# Editing a nanobody against a CBS domain-containing protein

The starting design was a 126-residue nanobody modelled against a CBS domain-containing protein from Chitinophagaceae. Every structure and binding outcome here was predicted by computation rather than measured.

Target sequence: MVVCIFHDHGSRYVGKIYNDQWMMERGFLDVKTFRDIVNGRANQKLVTVTPGHIVSEAVELMKKHDIEQIPVMQDNELVGSLSESGLFQKIFSNPEIKNAKVSSVIEHAYPVVDFVTPVEKIGNLINKENGAVLAKDEKGEYHIVTKYDVIQSLAK

Starting design: QVQLQESGGGLVMTGGSLRLSCAVSGRTFSIKFVAWFRQAPGKEREFVSGMHPKYDVSYSADSVKDRFTISRDKTKNTVYLQMNSLKPEDTAVYYCAAMEELSPDSQLSPEAYDYWGQGTQVTVSS

This is the structural model for those sequences.
């Protein structure tokens, strides 16, 4: 074994490889993810509506479950969203909207991420235009992370 | 594996109408969402309107929601953008875009889309 190939750079080369691997492993181990948020709360079934639901039904579900964001689903596929603030504006402008179908007031679908997605990226996705993000688990079931969930995870 | 071809752009007077077409070909069964974006000179591409073809569910940006309507022709694999009451600020290159699967990026963001057409110019004159 020739020292000048490995040991010329051996001590520094080994130290560099170890530091790079250690930094990558620490980065993975220290990063909170979508999964950490879900695991840190009580199991609850995702509350959703379909495009065919009536707006007043969606409002009642939001009130009942104390939620500001609700996914719109069809055949277990995410097709849109509703927000409390968006519905408030529309109903205030035209109260008859309460009797309309969800499809008439639907907003764009949330981004869909995976469970290893870092909280920092989730936080960047959640803004005025996206009130939440979803991820699908191994069983094909959707989970939601909202602005509130991100804030709570950062406060810990 | 998917190709998008826009048509129907042109010059129109303020208050006029245009109908843009996006012909979708190739592996069309894999497309979950089709959207129109537009880009004015010196500006970022912005979402205009989009739809889930399978469910006929659609939505539009607030700036155009009362004037623009997205629809499709079930028999031709074609998505349309009906643009009414056109204004000079609607002047842009309009792009058709398609998404195979739900994306980690926002549907309002160009980064979420897998396929793009070449664009069609819409010019609204005073």
């Amino acid at each position: 074994m020739v020292v000048c190939i490995f040991h010329d750079h051996g001590s520094r080369y080994v130290g560099k490889i170890y530091n790079d691997q250690w930094m990558m492993e620490r980065g993975f181990l220290d990063v909170k993810t979508f999964r950490d948020i879900v695991n840190g709360r009580a199991n609850q079934k995702l509350v959703t509506v379909t495009p065919g639901h009536i707006v007043s039904e969606a409002v009642e579900l939001m009130k009942k479950h104390d939620i500001e964001q609700i996914p719109v689903m069809q055949d277990n596929e995410l097709v849109g969203s509703l927000s409390e603030s968006g519905l408030f504006q529309k109903i205030f402008s035209n109260p008859e909207i309460k009797n309309a179908k969800v499809s008439s007031v639907i907003e764009h679908a949330y981004p869909v991420v995976d469970f290893v997605t870092p909280v920092e990226k989730i936080g960047n996705l959640i803004n005025k235009e996206n009130g939440a993000v979803l991820a699908k688990d191994e069983k094909g079931e959707y989970h939601i992370v909202t602005k509130y969930d991100v804030i709570q995870s950062l406060a810990k | 594996q998917v190709q998008l071809q826009e048509s129907g752009g042109g010059l129109v007077m303020t208050g006029g109408s245009l109908r843009l077409s996006c012909a979708v070909s190739g592996r069309t069964f894999s497309i979950k969402f089709v959207a129109w974006f537009r880009q004015a000179p010196g500006k970022e591409r912005e979402f205009v309107s989009g739809m889930h073809p399978k469910y006929d569910v659609s939505y539009s940006a607030d700036s155009v929601k009362d004037r623009f309507t997205i629809s499709r022709d079930k028999t031709k694999n074609t998505v349309y953008l009906q643009m009414n009451s056109l204004k000079p600020e609607d002047t842009a290159v309009y792009y058709c875009a398609a998404m195979e699967e739900l994306s980690p990026d926002s549907q309002l963001s160009p980064e979420a889309y897998d396929y793009w057409g070449q664009g069609t110019q819409v010019t609204v004159s005073s």

Numbering runs sequentially along each chain, not by an antibody scheme.

The binder's CDR1 and CDR2 loops met a target strand. There, binder Lys32 and Lys54 formed salt bridges with target Glu77, binder Tyr55 hydrogen-bonded to the same glutamate, and binder His52 engaged target Val79. In CDR3, Ser103 and Gln107 hydrogen-bonded to the target backbone at Val112 and Ala109, respectively, while the loop's Leu102 and Leu108 supplied packing.

## His52→Tyr

The His52→Tyr variant was predicted to bind far worse than the starting design, which remained the incumbent, or best design so far. Histidine had rested against target Val79 and hydrogen-bonded to its backbone. The variant could not be placed reliably, perhaps because tyrosine was too long for that close fit.

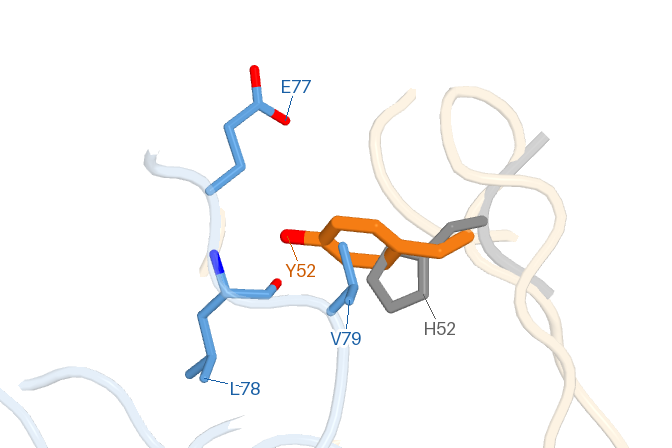
His52→Tyr overlaid on the incumbent, with the old side chain gray, the new one orange, and target Glu77, Leu78 and Val79 blue. The close-ups each come from a single predicted structure, whose polar contacts are dashed; only those that persist from model to model count as bonds in the text.

## Gln107→Ile

Edited by Gln107→Ile, the binder was expected to hold the target much less strongly. Glutamine had touched target Ala109 and hydrogen-bonded to its backbone. Isoleucine's branched hydrocarbon side chain cannot make that bond, which may explain why no convincing complex emerged.

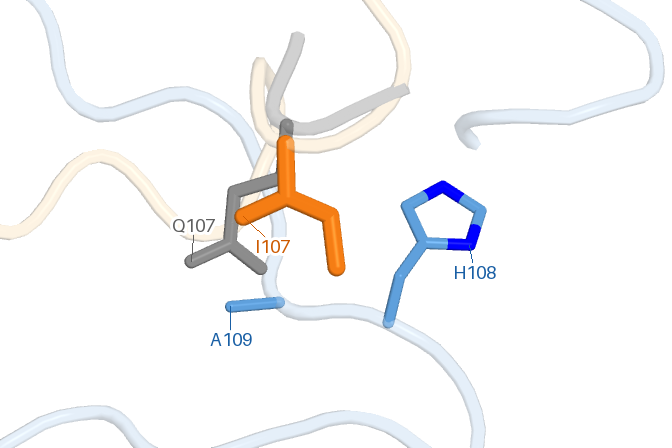
Gln107→Ile overlaid on the incumbent, beside target His108 and Ala109.

## Pro104→Thr + Leu108→Val

Pro104→Thr + Leu108→Val was predicted to weaken binding greatly. Proline had only grazed the target around Val112 and Val113, while leucine had lain against target His108 and Glu129. The variant's placement was uncertain. A looser loop or a shorter side chain could have been responsible, but the effects were not separated.

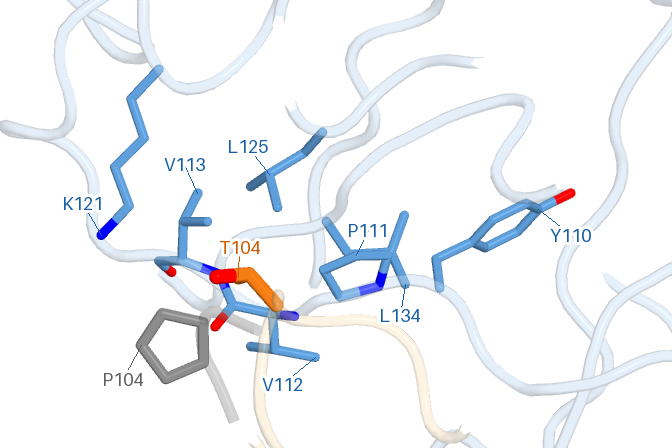
Pro104→Thr overlaid on the incumbent, near target Pro111, Val112, Val113 and Leu125.

## Tyr55→Phe

With Tyr55→Phe, the computed affinity fell sharply. Tyrosine had covered target Gln74, Asp75, Glu77 and Val79 and hydrogen-bonded to Glu77. Phenylalanine lacks only the hydroxyl, yet it gave no dependable binding arrangement, suggesting that the polar contact mattered.

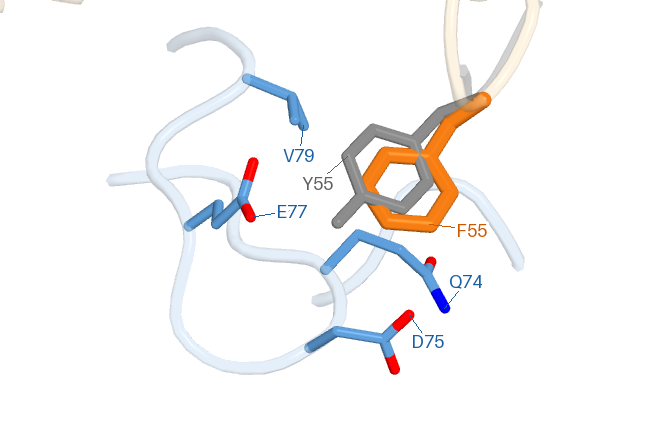
Tyr55→Phe overlaid on the incumbent, with target Gln74, Asp75, Glu77 and Val79.

## Leu108→Tyr

Built from the incumbent, the Leu108→Tyr variant was modelled as a much weaker binder. Leucine had fitted against target His108 and Glu129, where a large aromatic ring may have lacked room. The new complex was too uncertain for its contacts to be read.

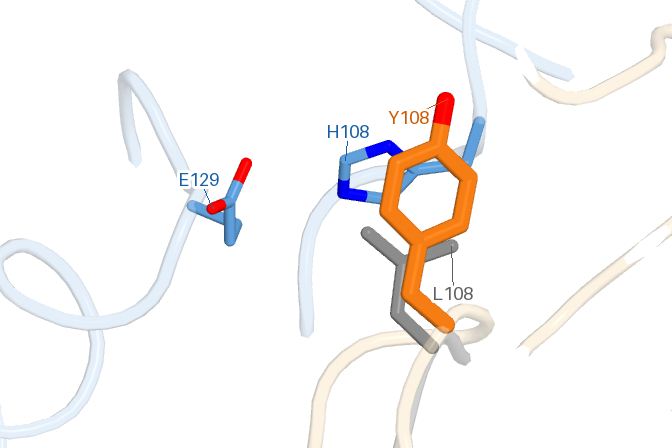
Leu108→Tyr beside target His108 and Glu129.

## Lys32→Asp

The Lys32→Asp variant was expected to bind far more weakly than the incumbent. Lysine had formed a salt bridge with target Glu77, and the variant found no clear position on the target. Placing a negative charge near that glutamate probably turned attraction into repulsion.

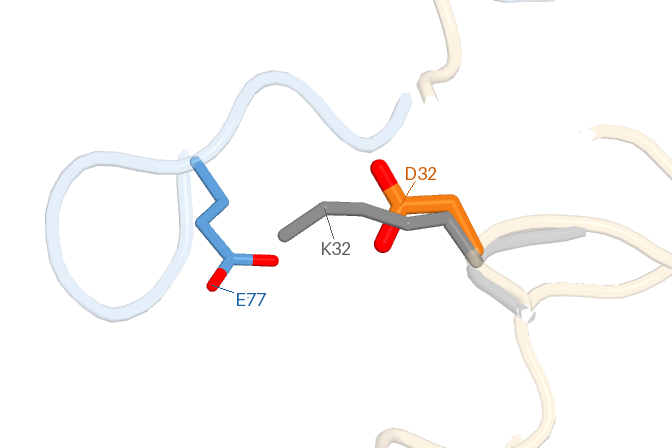
Lys32→Asp overlaid on the incumbent, with target Glu77.

## Leu108→Ile

The Leu108→Ile variant was predicted to bind about as well as the incumbent. Isoleucine kept leucine's contacts with target His108 and Glu129, although binder Gln107 lost its packing against target Ala109. A hydrophobic side chain of equal size seemed acceptable, but the edit was not retained.

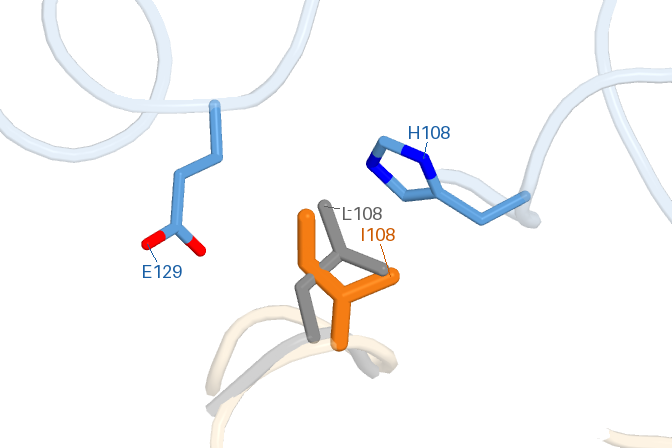
Leu108→Ile beside target His108 and Glu129.

## Tyr55→Lys

Edited by Tyr55→Lys, the binder was modelled as binding much less strongly. A positive charge might have seemed suited to target Asp75 and Glu77, but no trustworthy complex resulted. A flexible chain apparently could not replace tyrosine's flat ring and well-positioned hydrogen-bond donor.

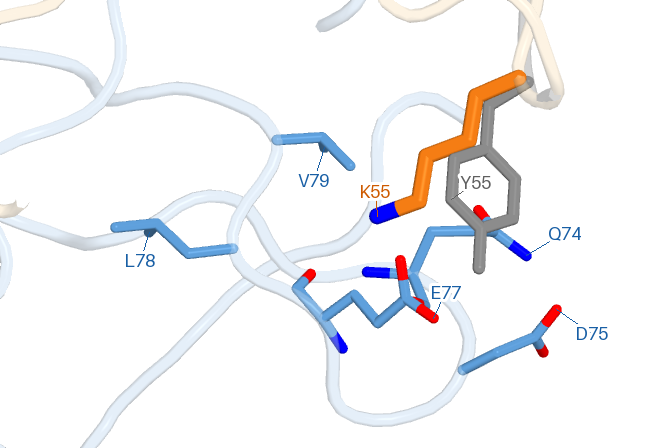
Tyr55→Lys overlaid on the incumbent, near target Gln74, Asp75, Glu77 and Val79.

## Tyr55→Trp

Tyr55→Trp was predicted to weaken binding severely. Tryptophan still touched target Gln74 and Asp75 but lost tyrosine's contacts with Glu77 and Val79, including the hydrogen bond. Its larger ring system carries a donor, though probably in the wrong place for this site.

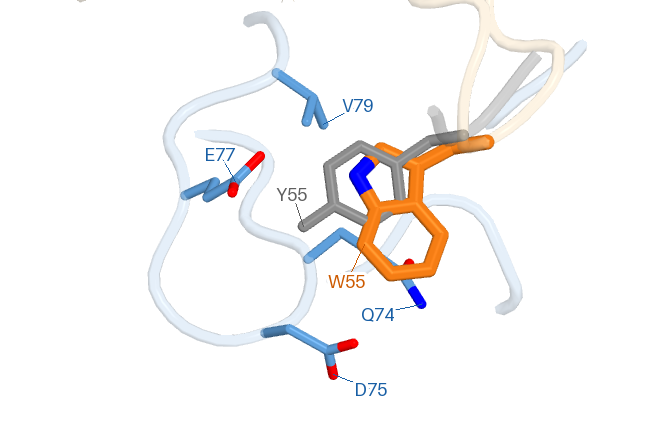
Tyr55→Trp with target Gln74, Asp75, Glu77 and Val79.

## Leu102→Gln

With Leu102→Gln, the predicted affinity rose. Leucine had leaned on target Leu78 and Val112. Glutamine kept the Val112 contact and added a hydrogen bond to target Tyr142, while binder Tyr59 gained contact with target Ile106. The amide seemed to use a polar partner that leucine could not, and this variant became the incumbent.

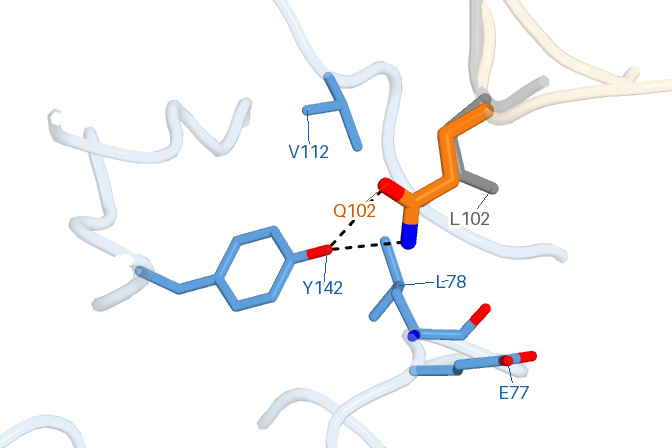
Leu102→Gln with target Glu77, Leu78, Val112 and Tyr142.

## His52→Tyr + Gln107→Ala

The His52→Tyr + Gln107→Ala variant, built on the incumbent carrying Gln102, was by far the weaker predicted binder. The replaced side chains had hydrogen-bonded to the target backbone at Val79 and Ala109, and the variant had no well-defined placement. Because His52→Tyr had already fared badly alone, the result said little about alanine.

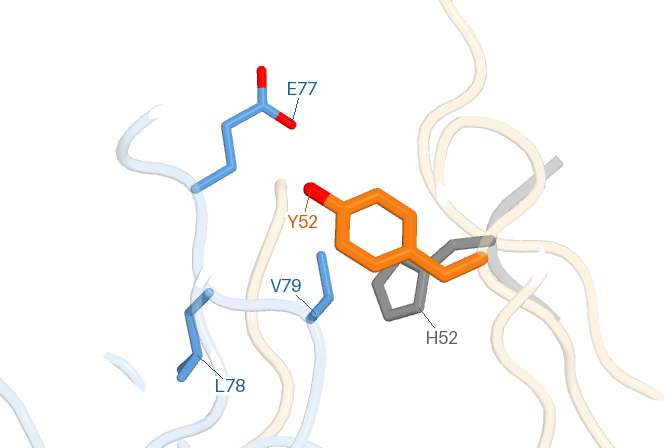
His52→Tyr overlaid on the incumbent, near target Glu77, Leu78 and Val79.

## Leu108→Thr

The Leu108→Thr variant was expected to bind more weakly than the incumbent. Threonine kept the contact with target His108 but no longer reached Glu129. Binder Gln107 gained contact with target His108, apparently too little to compensate for the smaller, more polar side chain.

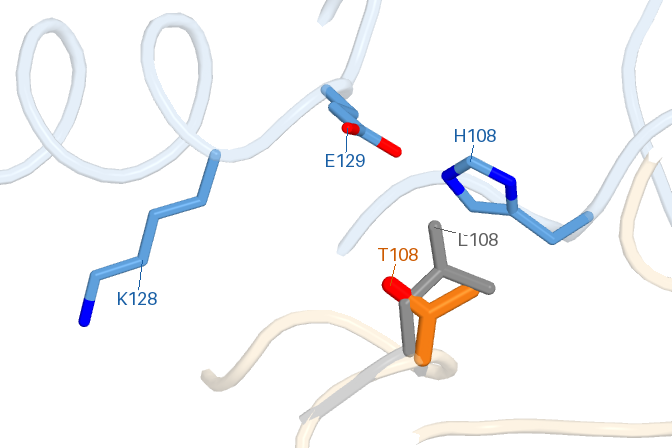
Leu108→Thr with target His108, Lys128 and Glu129.

## Tyr55→His

The Tyr55→His variant was predicted to bind the target better. Histidine preserved the hydrogen bond to target Glu77 and still lay against Gln74, Asp75 and Val79. It gave up packing on Glu77 and a bond to the Gln74 backbone that tyrosine had made in the incumbent. A compact ring with a donor seemed to suit the site, though the contacts did not explain the gain. His55 joined Gln102 in the new incumbent.

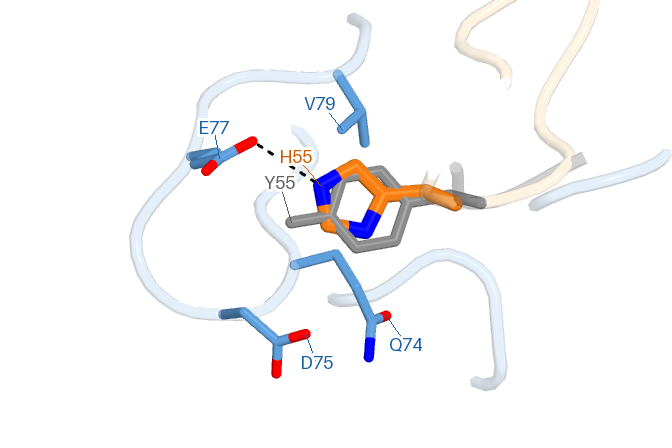
Tyr55→His with target Gln74, Asp75, Glu77 and Val79.

## Gln102→Val + Gln107→Val

Edited by Gln102→Val + Gln107→Val, the binder was expected to bind far less strongly. In the incumbent, Gln102 had hydrogen-bonded to target Tyr142 and the Leu78 backbone, and Gln107 to the target's Ala109 backbone. Valine side chains offer no such bonds, a plausible reason why no credible complex formed, although neither edit was isolated.

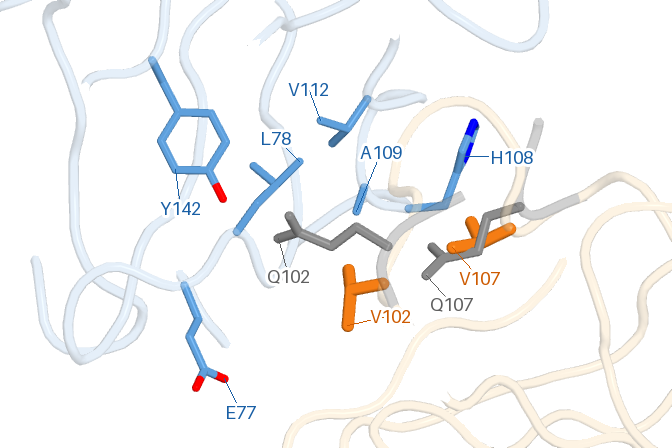
Gln102→Val + Gln107→Val overlaid on the incumbent, near target Leu78, Ala109, Val112 and Tyr142.

## Pro104→Asn + Ser106→Tyr

Pro104→Asn + Ser106→Tyr was predicted to weaken binding greatly. The incumbent's proline had sat against target Val113, which asparagine only brushed. Tyrosine settled against target Pro111, which serine had merely skimmed. Elsewhere, binder Lys32 lost its salt bridge, and binder Gln102 lost its contacts with target Val112 and Tyr142. Together the edits may have shifted CDR3 and disturbed the wider interface.

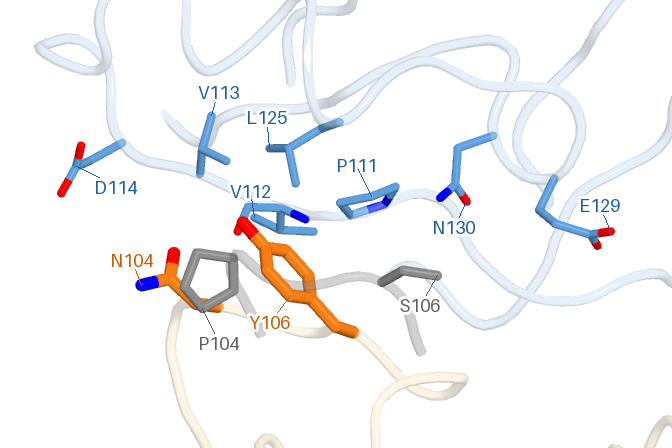
Pro104→Asn + Ser106→Tyr near target Pro111, Val113, Asp114, Glu129 and Asn130.

## Lys32→Tyr + Ser58→Thr

With Lys32→Tyr + Ser58→Thr, the computed affinity rose. Tyrosine lay against target Glu77 and hydrogen-bonded to the Leu78 backbone, while the salt bridges from binder Lys32 and Lys54 disappeared. Threonine, like serine before it, made only glancing contact with target Ile106. The contacts changed most around binder position 32, but neither edit was tested alone. Both entered the incumbent.

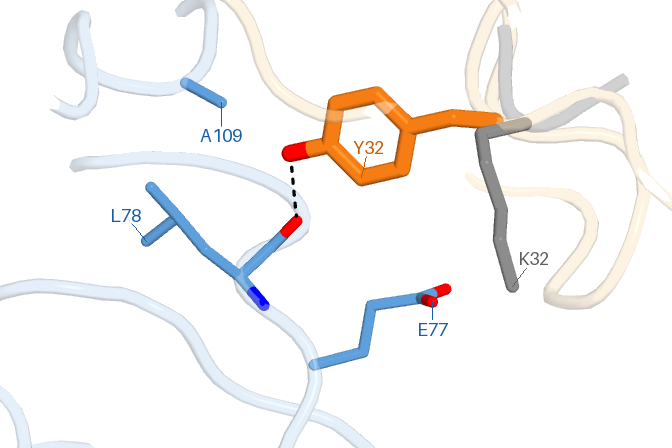
Lys32→Tyr with target Glu77, Leu78 and Ala109.

## The resulting design

The best design carried Lys32→Tyr + Tyr55→His + Ser58→Thr + Leu102→Gln. It was predicted to bind far better than the start, with a confidently modelled interface.

Final sequence: QVQLQESGGGLVMTGGSLRLSCAVSGRTFSIYFVAWFRQAPGKEREFVSGMHPKHDVTYSADSVKDRFTISRDKTKNTVYLQMNSLKPEDTAVYYCAAMEEQSPDSQLSPEAYDYWGQGTQVTVSS

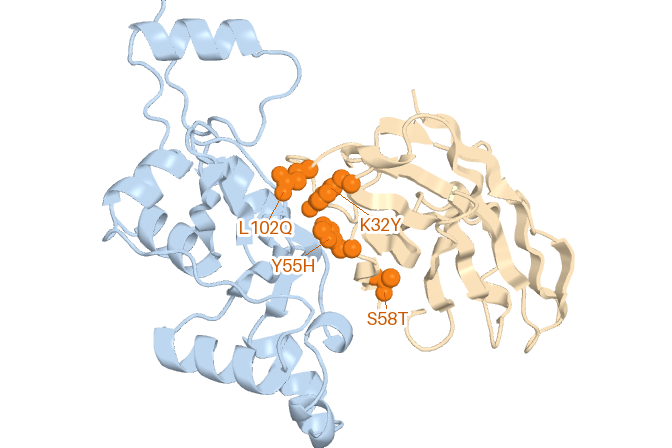
The whole final complex, with the target pale blue, the binder pale orange, and side chains that differ from the start as orange spheres.

## What the target wants from a binder

Along the target's Glu77–Val79 strand, the predictions favored close packing combined with hydrogen bonds. That meant histidine at binder position 52 and, at 55, a modest ring able to bond to Glu77, with histidine ahead of tyrosine. Binder Tyr32, paired with Thr58, was preferred to lysine, so salt bridges to Glu77 appeared dispensable.

In CDR3, they favored glutamine at 102 to reach target Tyr142, glutamine at 107 to engage the target backbone, and leucine or isoleucine at 108. The best design also kept binder Pro104, Ser106 and the backbone bond from Ser103.

The predictions argued against tyrosine at binder positions 52 and 108, aspartate at 32, isoleucine at 107, threonine at 108, and phenylalanine, lysine or tryptophan at 55. Replacing Pro104 or Ser106 also looked risky, although that evidence came only from paired edits.